Scientist: The target is an exonuclease domain-containing protein from Actinomycetes.

Target sequence: MKPFVAIDFETANEKRASACAVGLVRYDDRGQEVGQYATLLRPHEDLDWFSFRNIQVHGITADDVIGAPAWDDVHPDISDFVGDLPLVAHNMAFDGYVLSDLASLYGLAQSANRRMCTLRLSRKLLATELCSKSLDLVFRHYFPSDSFVHHEASADARACGRIFARMQSEYGYEELEKLCPPTGVLTR

Starting minibinder: MRFQIYLFVEEGDPAEAEARFRRRAERLAEELGVEVEFDVDPDGRELTITVEIPEERREEVRERRRRR

Predicted starting complex, target first:
Amino acid sequence: MKPFVAIDFETANEKRASACAVGLVRYDDRGQEVGQYATLLRPHEDLDWFSFRNIQVHGITADDVIGAPAWDDVHPDISDFVGDLPLVAHNMAFDGYVLSDLASLYGLAQSANRRMCTLRLSRKLLATELCSKSLDLVFRHYFPSDSFVHHEASADARACGRIFARMQSEYGYEELEKLCPPTGVLTR
Amino acid sequence: MRFQIYLFVEEGDPAEAEARFRRRAERLAEELGVEVEFDVDPDGRELTITVEIPEERREEVRERRRRR
């Protein structure tokens, strides 16, 4: 199967570039986890307010991030961690826009990595199995005896990555890509 | 207040990863004006930067971050 990096962002407010946390989990060609990168982020000064709604979802406050690096501080480390691997998220419409808006905000090159979405794939693969394709329900569908890991950094990214690795083992990467072509990146 | 930057890798050059992450920790300590802990497991595969900012220094740290 194809190696990949699962990614998940948390945002301080409704602006996509207000990232306040990122988690990454790397998987090898056997679907095994071989790396993790996790950090809080200090949002850009123009976008550094924390909405009550977002805090309710992820529990991260403005005080929690005062010592955290900014996106451009960690971007080289993250780029090295990801390499040229596909990026996978459980709603790449969200995480993809976070990446693109961060690149614009900090004056960084746009990522050329392929972008895959387990939410889009689940809507096609599990249309008759599940009404909701939320991360929790898709995860429980594939791993009914497992619990969602709540206390680890990158827990959402890991759950997404396990789902995608399972989808690859059932269908193969090329079939998944035909079913839901990567967004925002042209394959050469 | 306390947070961590965490890196785990099974492959690659552990000495290079350690050197890069240690430079990250040193830069962070300089920018924040606080001590920053850096931990590495015996195999060099699991690296953690821990930042702890005392409550009495929060305002000073906020001012430091505005001077980037």
């Amino acid at each position: 199967m194809k190696p990949f990096v699962a990614i998940d962002f948390e945002t301080a407010n409704e602006k996509r570039a207000s990232a306040c946390a990122v988690g990454l989990v790397r998987y090898d060609d056997r679907g095994q986890e071989v790396g993790q990168y996790a950090t809080l982020l200090r949002p850009h000064e123009d976008l550094d307010w924390f909405s009550f709604r977002n805090i309710q979802v992820h529990g991260i406050t403005a005080d929690d991030v005062i010592g955290a690096p900014a996106w451009d501080d960690v971007h080289p480390d993250i780029s090295d961690f990801v390499g040229d691997l596909p990026l996978v998220a459980h709603n790449m419409a969200f995480d993809g826009y976070v990446l693109s808006d961060l690149a614009s905000l900090y004056g960084l090159a746009q990522s050329a990595n392929r972008r895959m979405c387990t939410l889009r794939l689940s809507r096609k693969l599990l249309a008759t199995e599940l009404c909701s394709k939320s991360l929790d329900l898709v995860f429980r569908h594939y791993f009914p005896s497992d619990s969602f890991v709540h206390h680890e950094a990158s827990a959402d990214a890991r759950a997404c990555g396990r789902i995608f690795a399972r989808m690859q083992s059932e269908y193969g990467y090329e079939e998944l890509e035909k079913l839901c072509p990567p967004t925002g990146v042209l394959t050469r | 207040m306390r947070f961590q930057i965490y890196l785990f890798v099974e492959e690659g050059d552990p000495a290079e990863a350690e050197a890069r992450f240690r430079r990250r920790a040193e830069r962070l300590a300089e920018e924040l004006g606080v001590e920053v802990e850096f931990d590495v497991d015996p195999d060099g595969r699991e690296l953690t930067i821990t930042v702890e900012i005392p409550e009495e220094r929060r305002e000073e740290v906020r001012e430091r971050r505005r001077r980037r």

Colleague: However plausible, all structures and binding effects here are computed, not measured.

Scientist: Assume the binder takes phenylalanine 3 to tryptophan, tyrosine 6 to phenylalanine, arginine 20 to glutamate and arginine 24 to phenylalanine. Phe3 touches target Leu40 and Gly67 through Pro69, Tyr6 touches target Gln36, and the arginines pair with target Asp80 and Asp77. Is binding predicted to drop?

Colleague: Yes, sharply, with no reliable pose. Glutamate facing aspartate may repel, but no substitution is isolated.

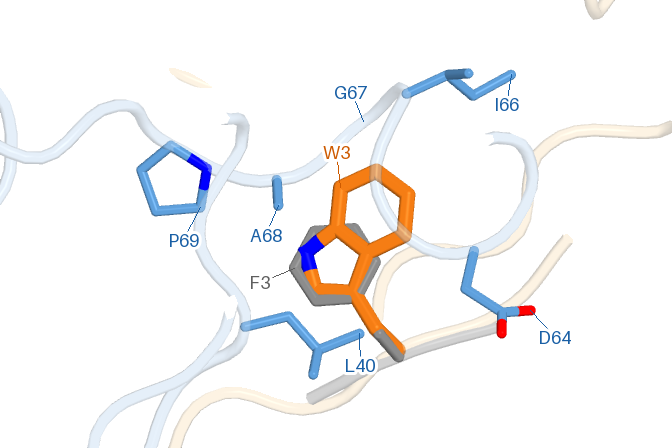
Phenylalanine 3 to tryptophan, overlaid on the earlier pose near target Leu40 and Pro69, with old side chain gray, new orange and target residues blue. These views use one predicted model apiece and draw its polar contacts as dashes; a bond that most other predictions lack is treated as absent in the text.

Scientist: Does binding get worse or better with phenylalanine 21 to tryptophan, leucine 32 to isoleucine and arginine 62 to methionine? The originals contact target Tyr37, Gly67 and Asp63, respectively.

Colleague: Much worse, most likely. The model cannot place it confidently. Methionine cannot keep arginine's salt bridge, which may contribute.

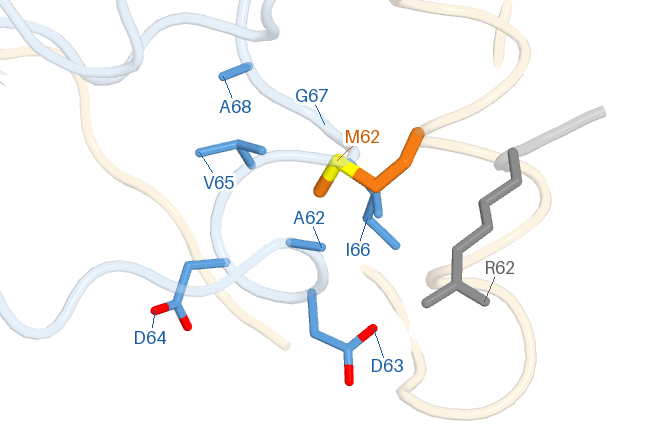
Arginine 62 to methionine, overlaid on the earlier pose near target Asp63 and Ile66.

Scientist: What's your verdict on leucine 28 to arginine? That first-helix leucine grazes target Gly67.

Colleague: A large predicted hindrance, leaving no dependable pose. Perhaps the leucine supports the binder's own fold.

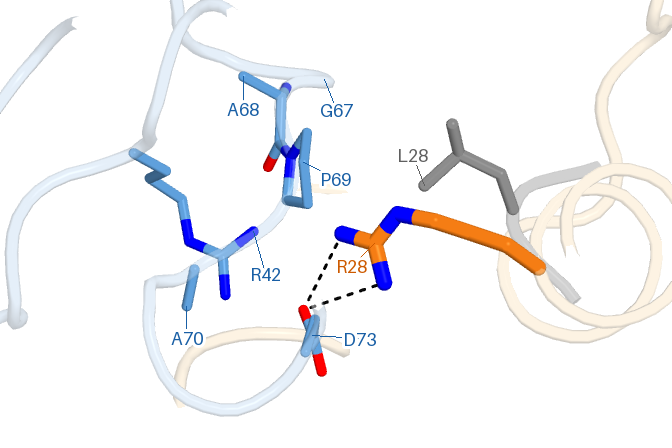
Leucine 28 to arginine, near target Arg42 and Gly67.

Scientist: Does tyrosine 6 to arginine improve the fit? This first-strand tyrosine lies against target Gln36 and hydrogen-bonds backbone to backbone with target Ala38.

Colleague: No, predicted binding worsens. The backbone bond survives, but packing against Gln36 goes, possibly the cost of losing a flat ring.

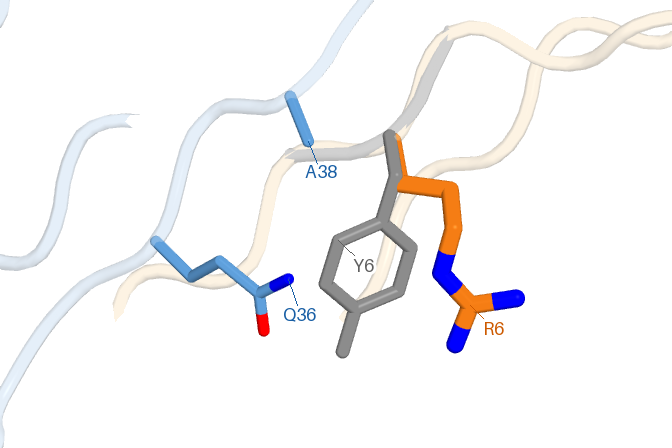
Tyrosine 6 to arginine, beside target Gln36 and Ala38.

Scientist: Suppose we have isoleucine 5 to tyrosine, where isoleucine nestles against target Tyr37, Thr39 and Pro69. Is this a poorer binder?

Colleague: Yes, far poorer in the prediction, with no trustworthy pose. The larger ring probably overfills that space.

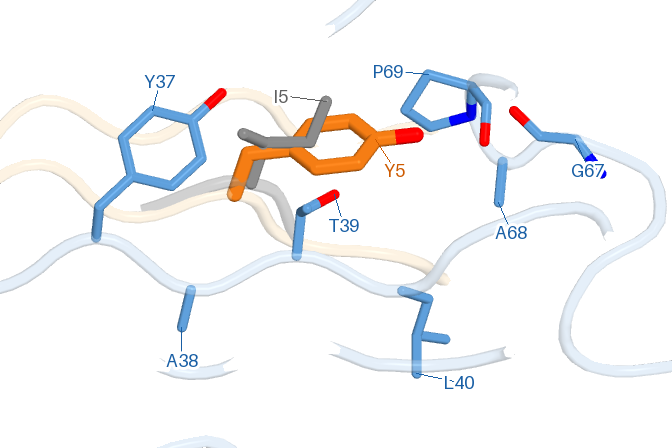
Isoleucine 5 to tyrosine, near target Tyr37, Thr39 and Pro69.

Scientist: With tyrosine 6 to phenylalanine, phenylalanine 8 to valine, isoleucine 53 to valine and arginine 57 to methionine, is the complex more or less stable? Tyr6 touches target Gln36, Phe8 target Val34 and Gly35, and Ile53 target Ile66; Arg57 has no steady partner.

Colleague: Less stable, as modelled. Phe6 shifts onto target Ala38, Val8 onto Gln36, and Val53 only brushes Ile66. Thinner packing may contribute.

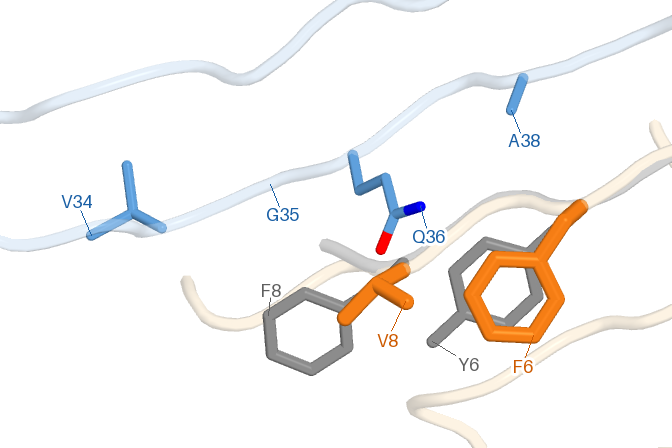
Phenylalanine 8 to valine and tyrosine 6 to phenylalanine, along target Val34, Gln36 and Ala38.

Scientist: Assume arginine 65 to glutamine, in the second helix. The arginine bonds to the target's Gly67 and Ala68 backbone and pairs with its Asp73, but crowds its Arg42. Is binding predicted to drop?

Colleague: No, it's predicted to rise, making this the best design so far. Glutamine keeps those backbone bonds and hydrogen-bonds to Arg42. Relieving the repulsion apparently outweighs losing the salt bridge.

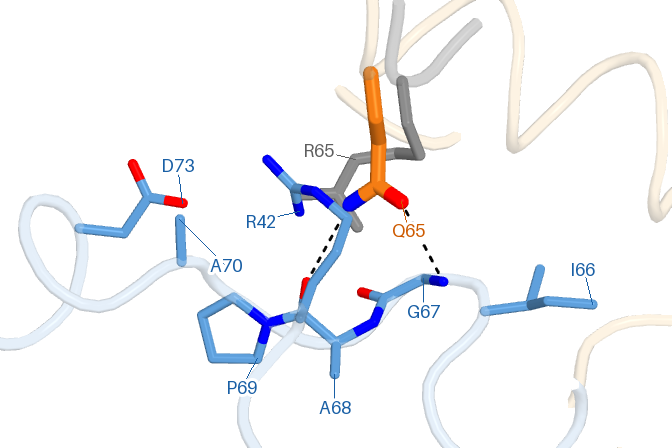
Arginine 65 to glutamine, near target Arg42, Gly67 and Ala68.

Scientist: On that design, is binding worse or better with tyrosine 6 to arginine, glutamate 10 to leucine and arginine 24 to phenylalanine? The originals engage target Gln36, Val34, and Asp73 plus Asp77, respectively.

Colleague: Most likely neither, so they aren't kept. Arg6 and Leu10 retain backbone bonds, while Phe24 trades polar contacts for packing on target Pro69, Asp73 and Val74. Gains and losses may cancel.

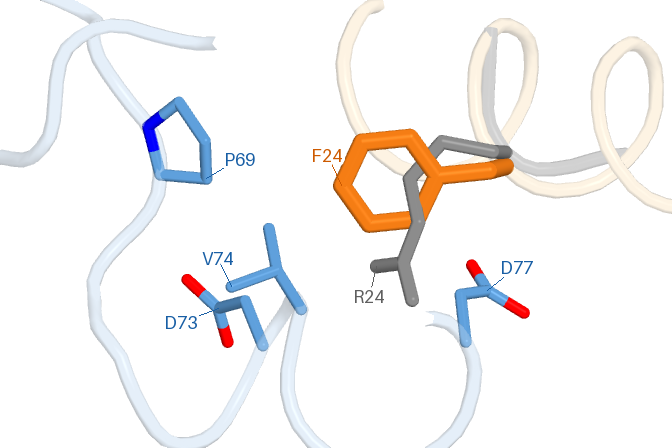
Arginine 24 to phenylalanine, near target Pro69, Asp73 and Val74.

Scientist: Your verdict on tyrosine 6 to glutamate, leucine 7 to isoleucine and glutamate 11 to leucine? Tyr6 meets target Gln36, Leu7 target Tyr37 and Phe81, and Glu11 target Val34.

Colleague: A major predicted hindrance; no convincing pose emerges. Isoleucine's earlier branching might fit those aromatic rings poorly, though any of the three could be responsible.

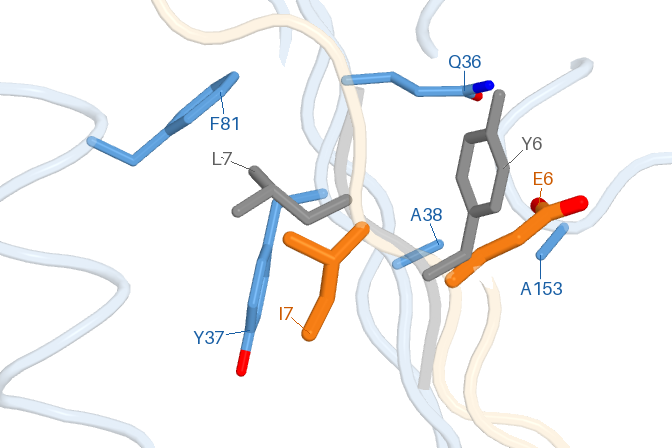
Tyrosine 6 to glutamate and leucine 7 to isoleucine, near target Gln36, Tyr37 and Phe81.

Scientist: Do glutamate 10 to arginine, glutamate 11 to lysine, glutamate 31 to arginine and arginine 68 to serine improve complementarity? Glu10 and Glu11 touch target Val34, Glu31 sits near target Asp73, and Arg68 pairs with target Asp72 and Asp73.

Colleague: No, computed binding worsens. Arg10 and Arg31 gain bonds to the target's backbone, but Lys11 hardly makes contact and Ser68 loses the salt bridges. Arg31 also approaches target Arg42, perhaps exchanging one repulsion for another.

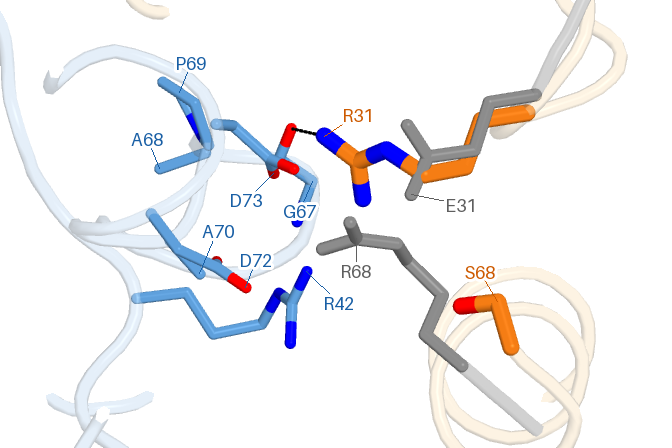
Glutamate 31 to arginine and arginine 68 to serine, near target Arg42, Asp72 and Asp73.

Scientist: Suppose glutamate 10 to leucine comes alone. This loop residue packs against target Val34 and shares a backbone bond with it. A poorer binder?

Colleague: Yes, predicted to be much poorer, although Leu10 keeps both contacts. Binder Phe8 loses target Val34, and binder Gln65 its bond to target Arg42, but the local contacts don't explain why.

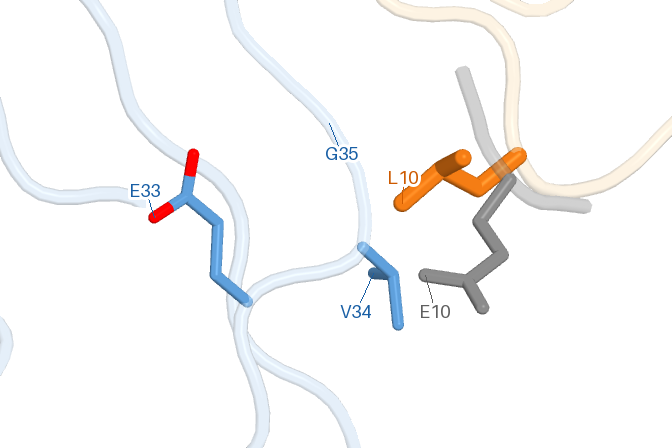
Glutamate 10 to leucine, beside target Val34.

Scientist: If leucine 28 to arginine, at the edge of target Gly67, goes into the Gln65 design, is the complex more or less stable?

Colleague: Far less stable in the model, again without a credible pose. A charge seems unwelcome here in either background.

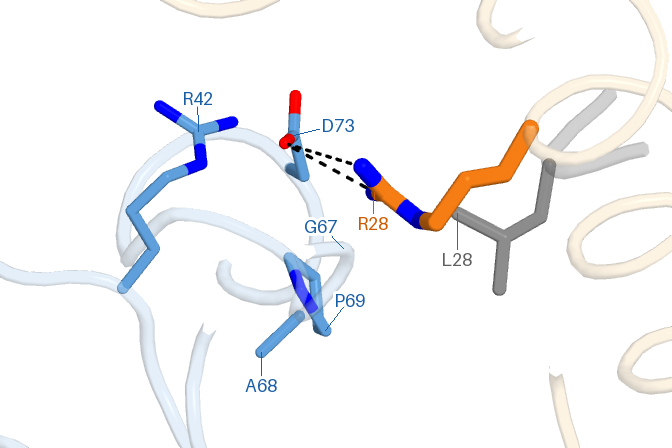
Leucine 28 to arginine, near target Gly67 and Pro69.

Scientist: Assume valine 9 to leucine, arginine 24 to leucine and glutamine 65 to arginine. Val9 skims target Val34, Arg24 pairs with target Asp77, and Gln65 bonds to target Arg42. Is binding predicted to drop?

Colleague: Yes, steeply, and the pose is uncertain. Arg65 probably restores the repulsion, but the starting design tolerated that, so the others likely contribute.

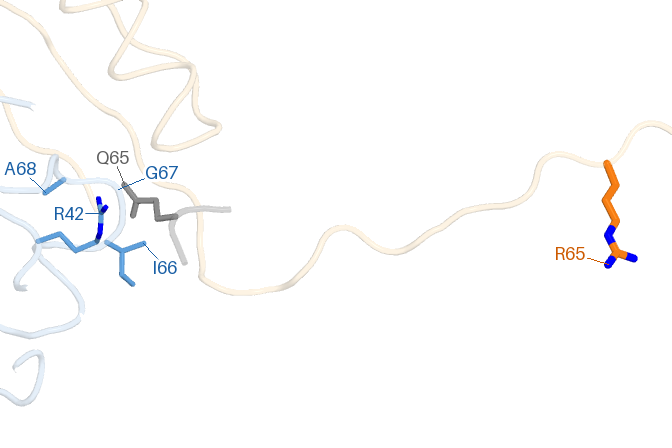
Glutamine 65 to arginine, overlaid on the earlier pose near target Arg42.

Scientist: Is binding worse or better with tyrosine 6 to arginine, phenylalanine 8 to valine, alanine 17 to proline and arginine 58 to lysine? Tyr6 and Phe8 lie along the target's Val34 to Ala38 strand, Ala17 has no steady contact, and Arg58 meets target Asp63 and Ile66.

Colleague: Better, most likely, and all four enter the best design so far. The backbone bonds persist, Val8 packs against target Gln36, Lys58 keeps arginine's partners, and Pro17 stays clear. Arg6 and Val8 each appeared in weaker mutants, so context seems important.

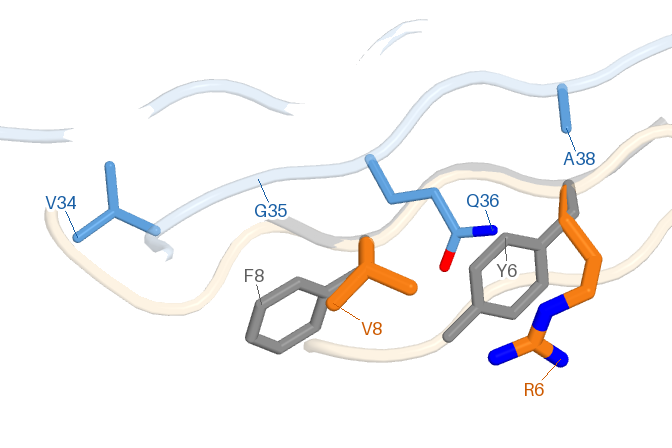
Phenylalanine 8 to valine and tyrosine 6 to arginine, along target Val34, Gln36 and Ala38.

Scientist: Your verdict on arginine 6 to asparagine, arginine 20 to aspartate, phenylalanine 21 to isoleucine and glutamine 65 to leucine? The originals contact target Ala38, Asp77, Tyr37 and Arg42, respectively.

Colleague: A severe predicted hindrance, with no settled pose. Asp20 would face target acids, and leucine lacks glutamine's hydrogen-bonding amide; either could matter.

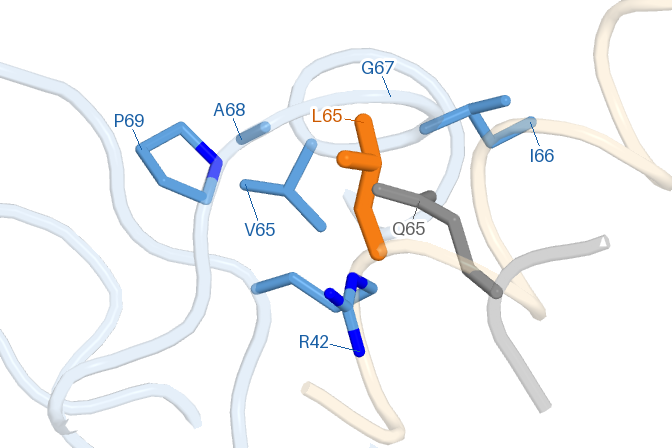
Glutamine 65 to leucine, overlaid on the earlier pose near target Arg42 and Gly67.

Scientist: Do glutamate 10 to leucine, arginine 24 to phenylalanine and aspartate 41 to glycine improve the fit? Glu10 holds target Val34, Arg24 target Asp73 and Asp77, and Asp41 nothing steadily.

Colleague: Yes, predicted binding improves, and all three join the best design so far. Leu10 keeps its contacts, Gly41 makes none, and binder Glu11 gains a salt bridge to target Arg26. Phe24 covers target Pro69, Asp73 and Val74, plausibly adding nonpolar packing, though the credit can't be separated.

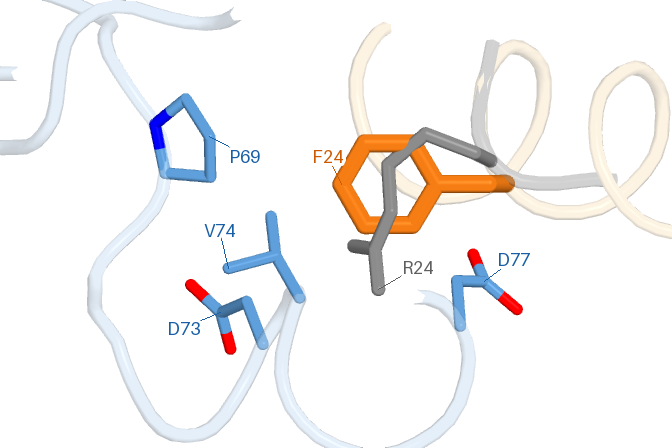
Arginine 24 to phenylalanine, near target Pro69, Val74 and Asp77.

Scientist: Suppose we add phenylalanine 3 to leucine, phenylalanine 24 to isoleucine, glutamate 31 to isoleucine and arginine 67 to lysine. Phe3 touches target Leu40, Gly67 and Ala68, Phe24 that Pro69 patch, and Glu31 nears target Asp73; Arg67 is free. A poorer binder?

Colleague: Yes, by prediction. Leu3 keeps its partners, while Ile31 and Lys67 have none. Ile24 leaves the patch for target Asp77, suggesting the ring matters.

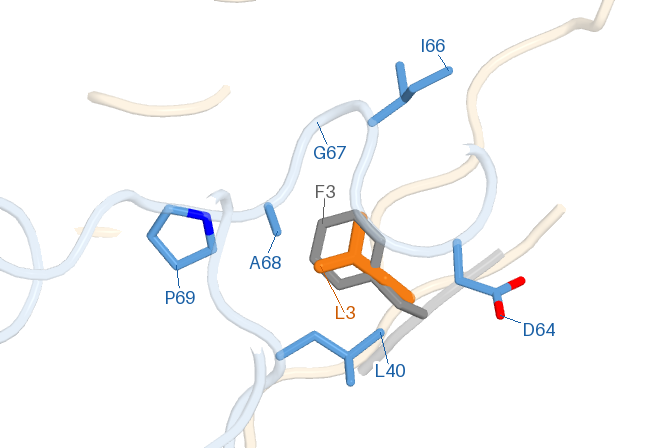
Phenylalanine 3 to leucine, near target Leu40, Gly67 and Ala68.

Scientist: With leucine 10 to glutamine, isoleucine 53 to valine, lysine 58 to alanine and arginine 67 to tyrosine, is the complex more or less stable? Leu10 holds target Val34, Ile53 brushes target Ile66, Lys58 pairs with target Asp63, and Arg67 is free.

Colleague: Less stable, as computed. Gln10 and Val53 change little, and Tyr67 reaches target Glu45, Asp72 and Tyr106. Losing the salt bridges from binder positions 58 and 11 may outweigh that gain.

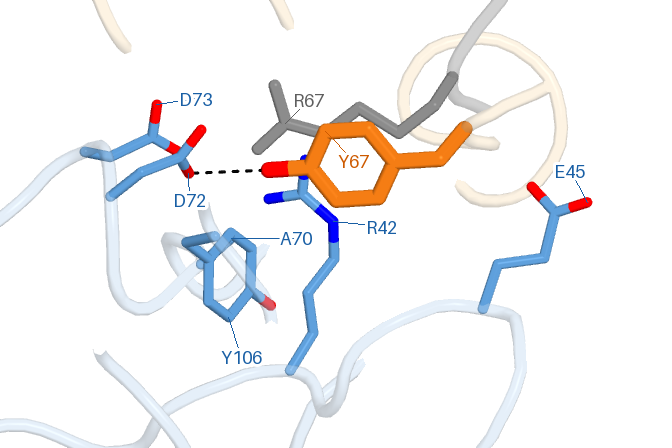
Arginine 67 to tyrosine, near target Glu45, Asp72 and Tyr106.

Scientist: Which design comes out best?

Colleague: The one carrying Arg6, Val8, Leu10, Pro17, Phe24, Gly41, Lys58 and Gln65, predicted to bind far better than the start.

Final sequence: MRFQIRLVVLEGDPAEPEARFRRFAERLAEELGVEVEFDVGPDGRELTITVEIPEERKEEVRERQRRR

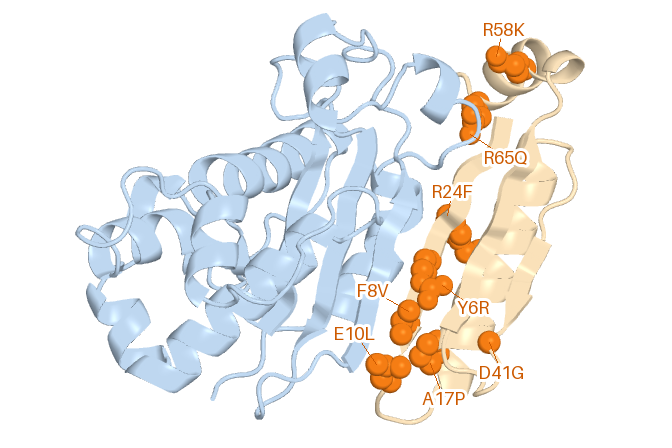
The final complex, with target pale blue, binder pale orange and substituted side chains as orange spheres.

Scientist: So what does this target want?

Colleague: The predictions favor backbone pairing from binder positions 6, 8 and 10 to target Ala38, Gln36 and Val34, supported by hydrophobic Phe3, Ile5 and Leu7. They favor positive side chains at binder 20, facing target Asp77 and Asp80, and at 58 and 62, facing target Asp63. Beside target Arg42, binder 65 does best neutral and polar, and in this combination an aromatic at 24 suits target Pro69 and Val74.

They disfavor tyrosine at binder 5, arginine at 28, leucine at 10 on its own and, less certainly, acids at 20. Only Gln65 improves predicted binding by itself; the other retained substitutions are supported only as groups.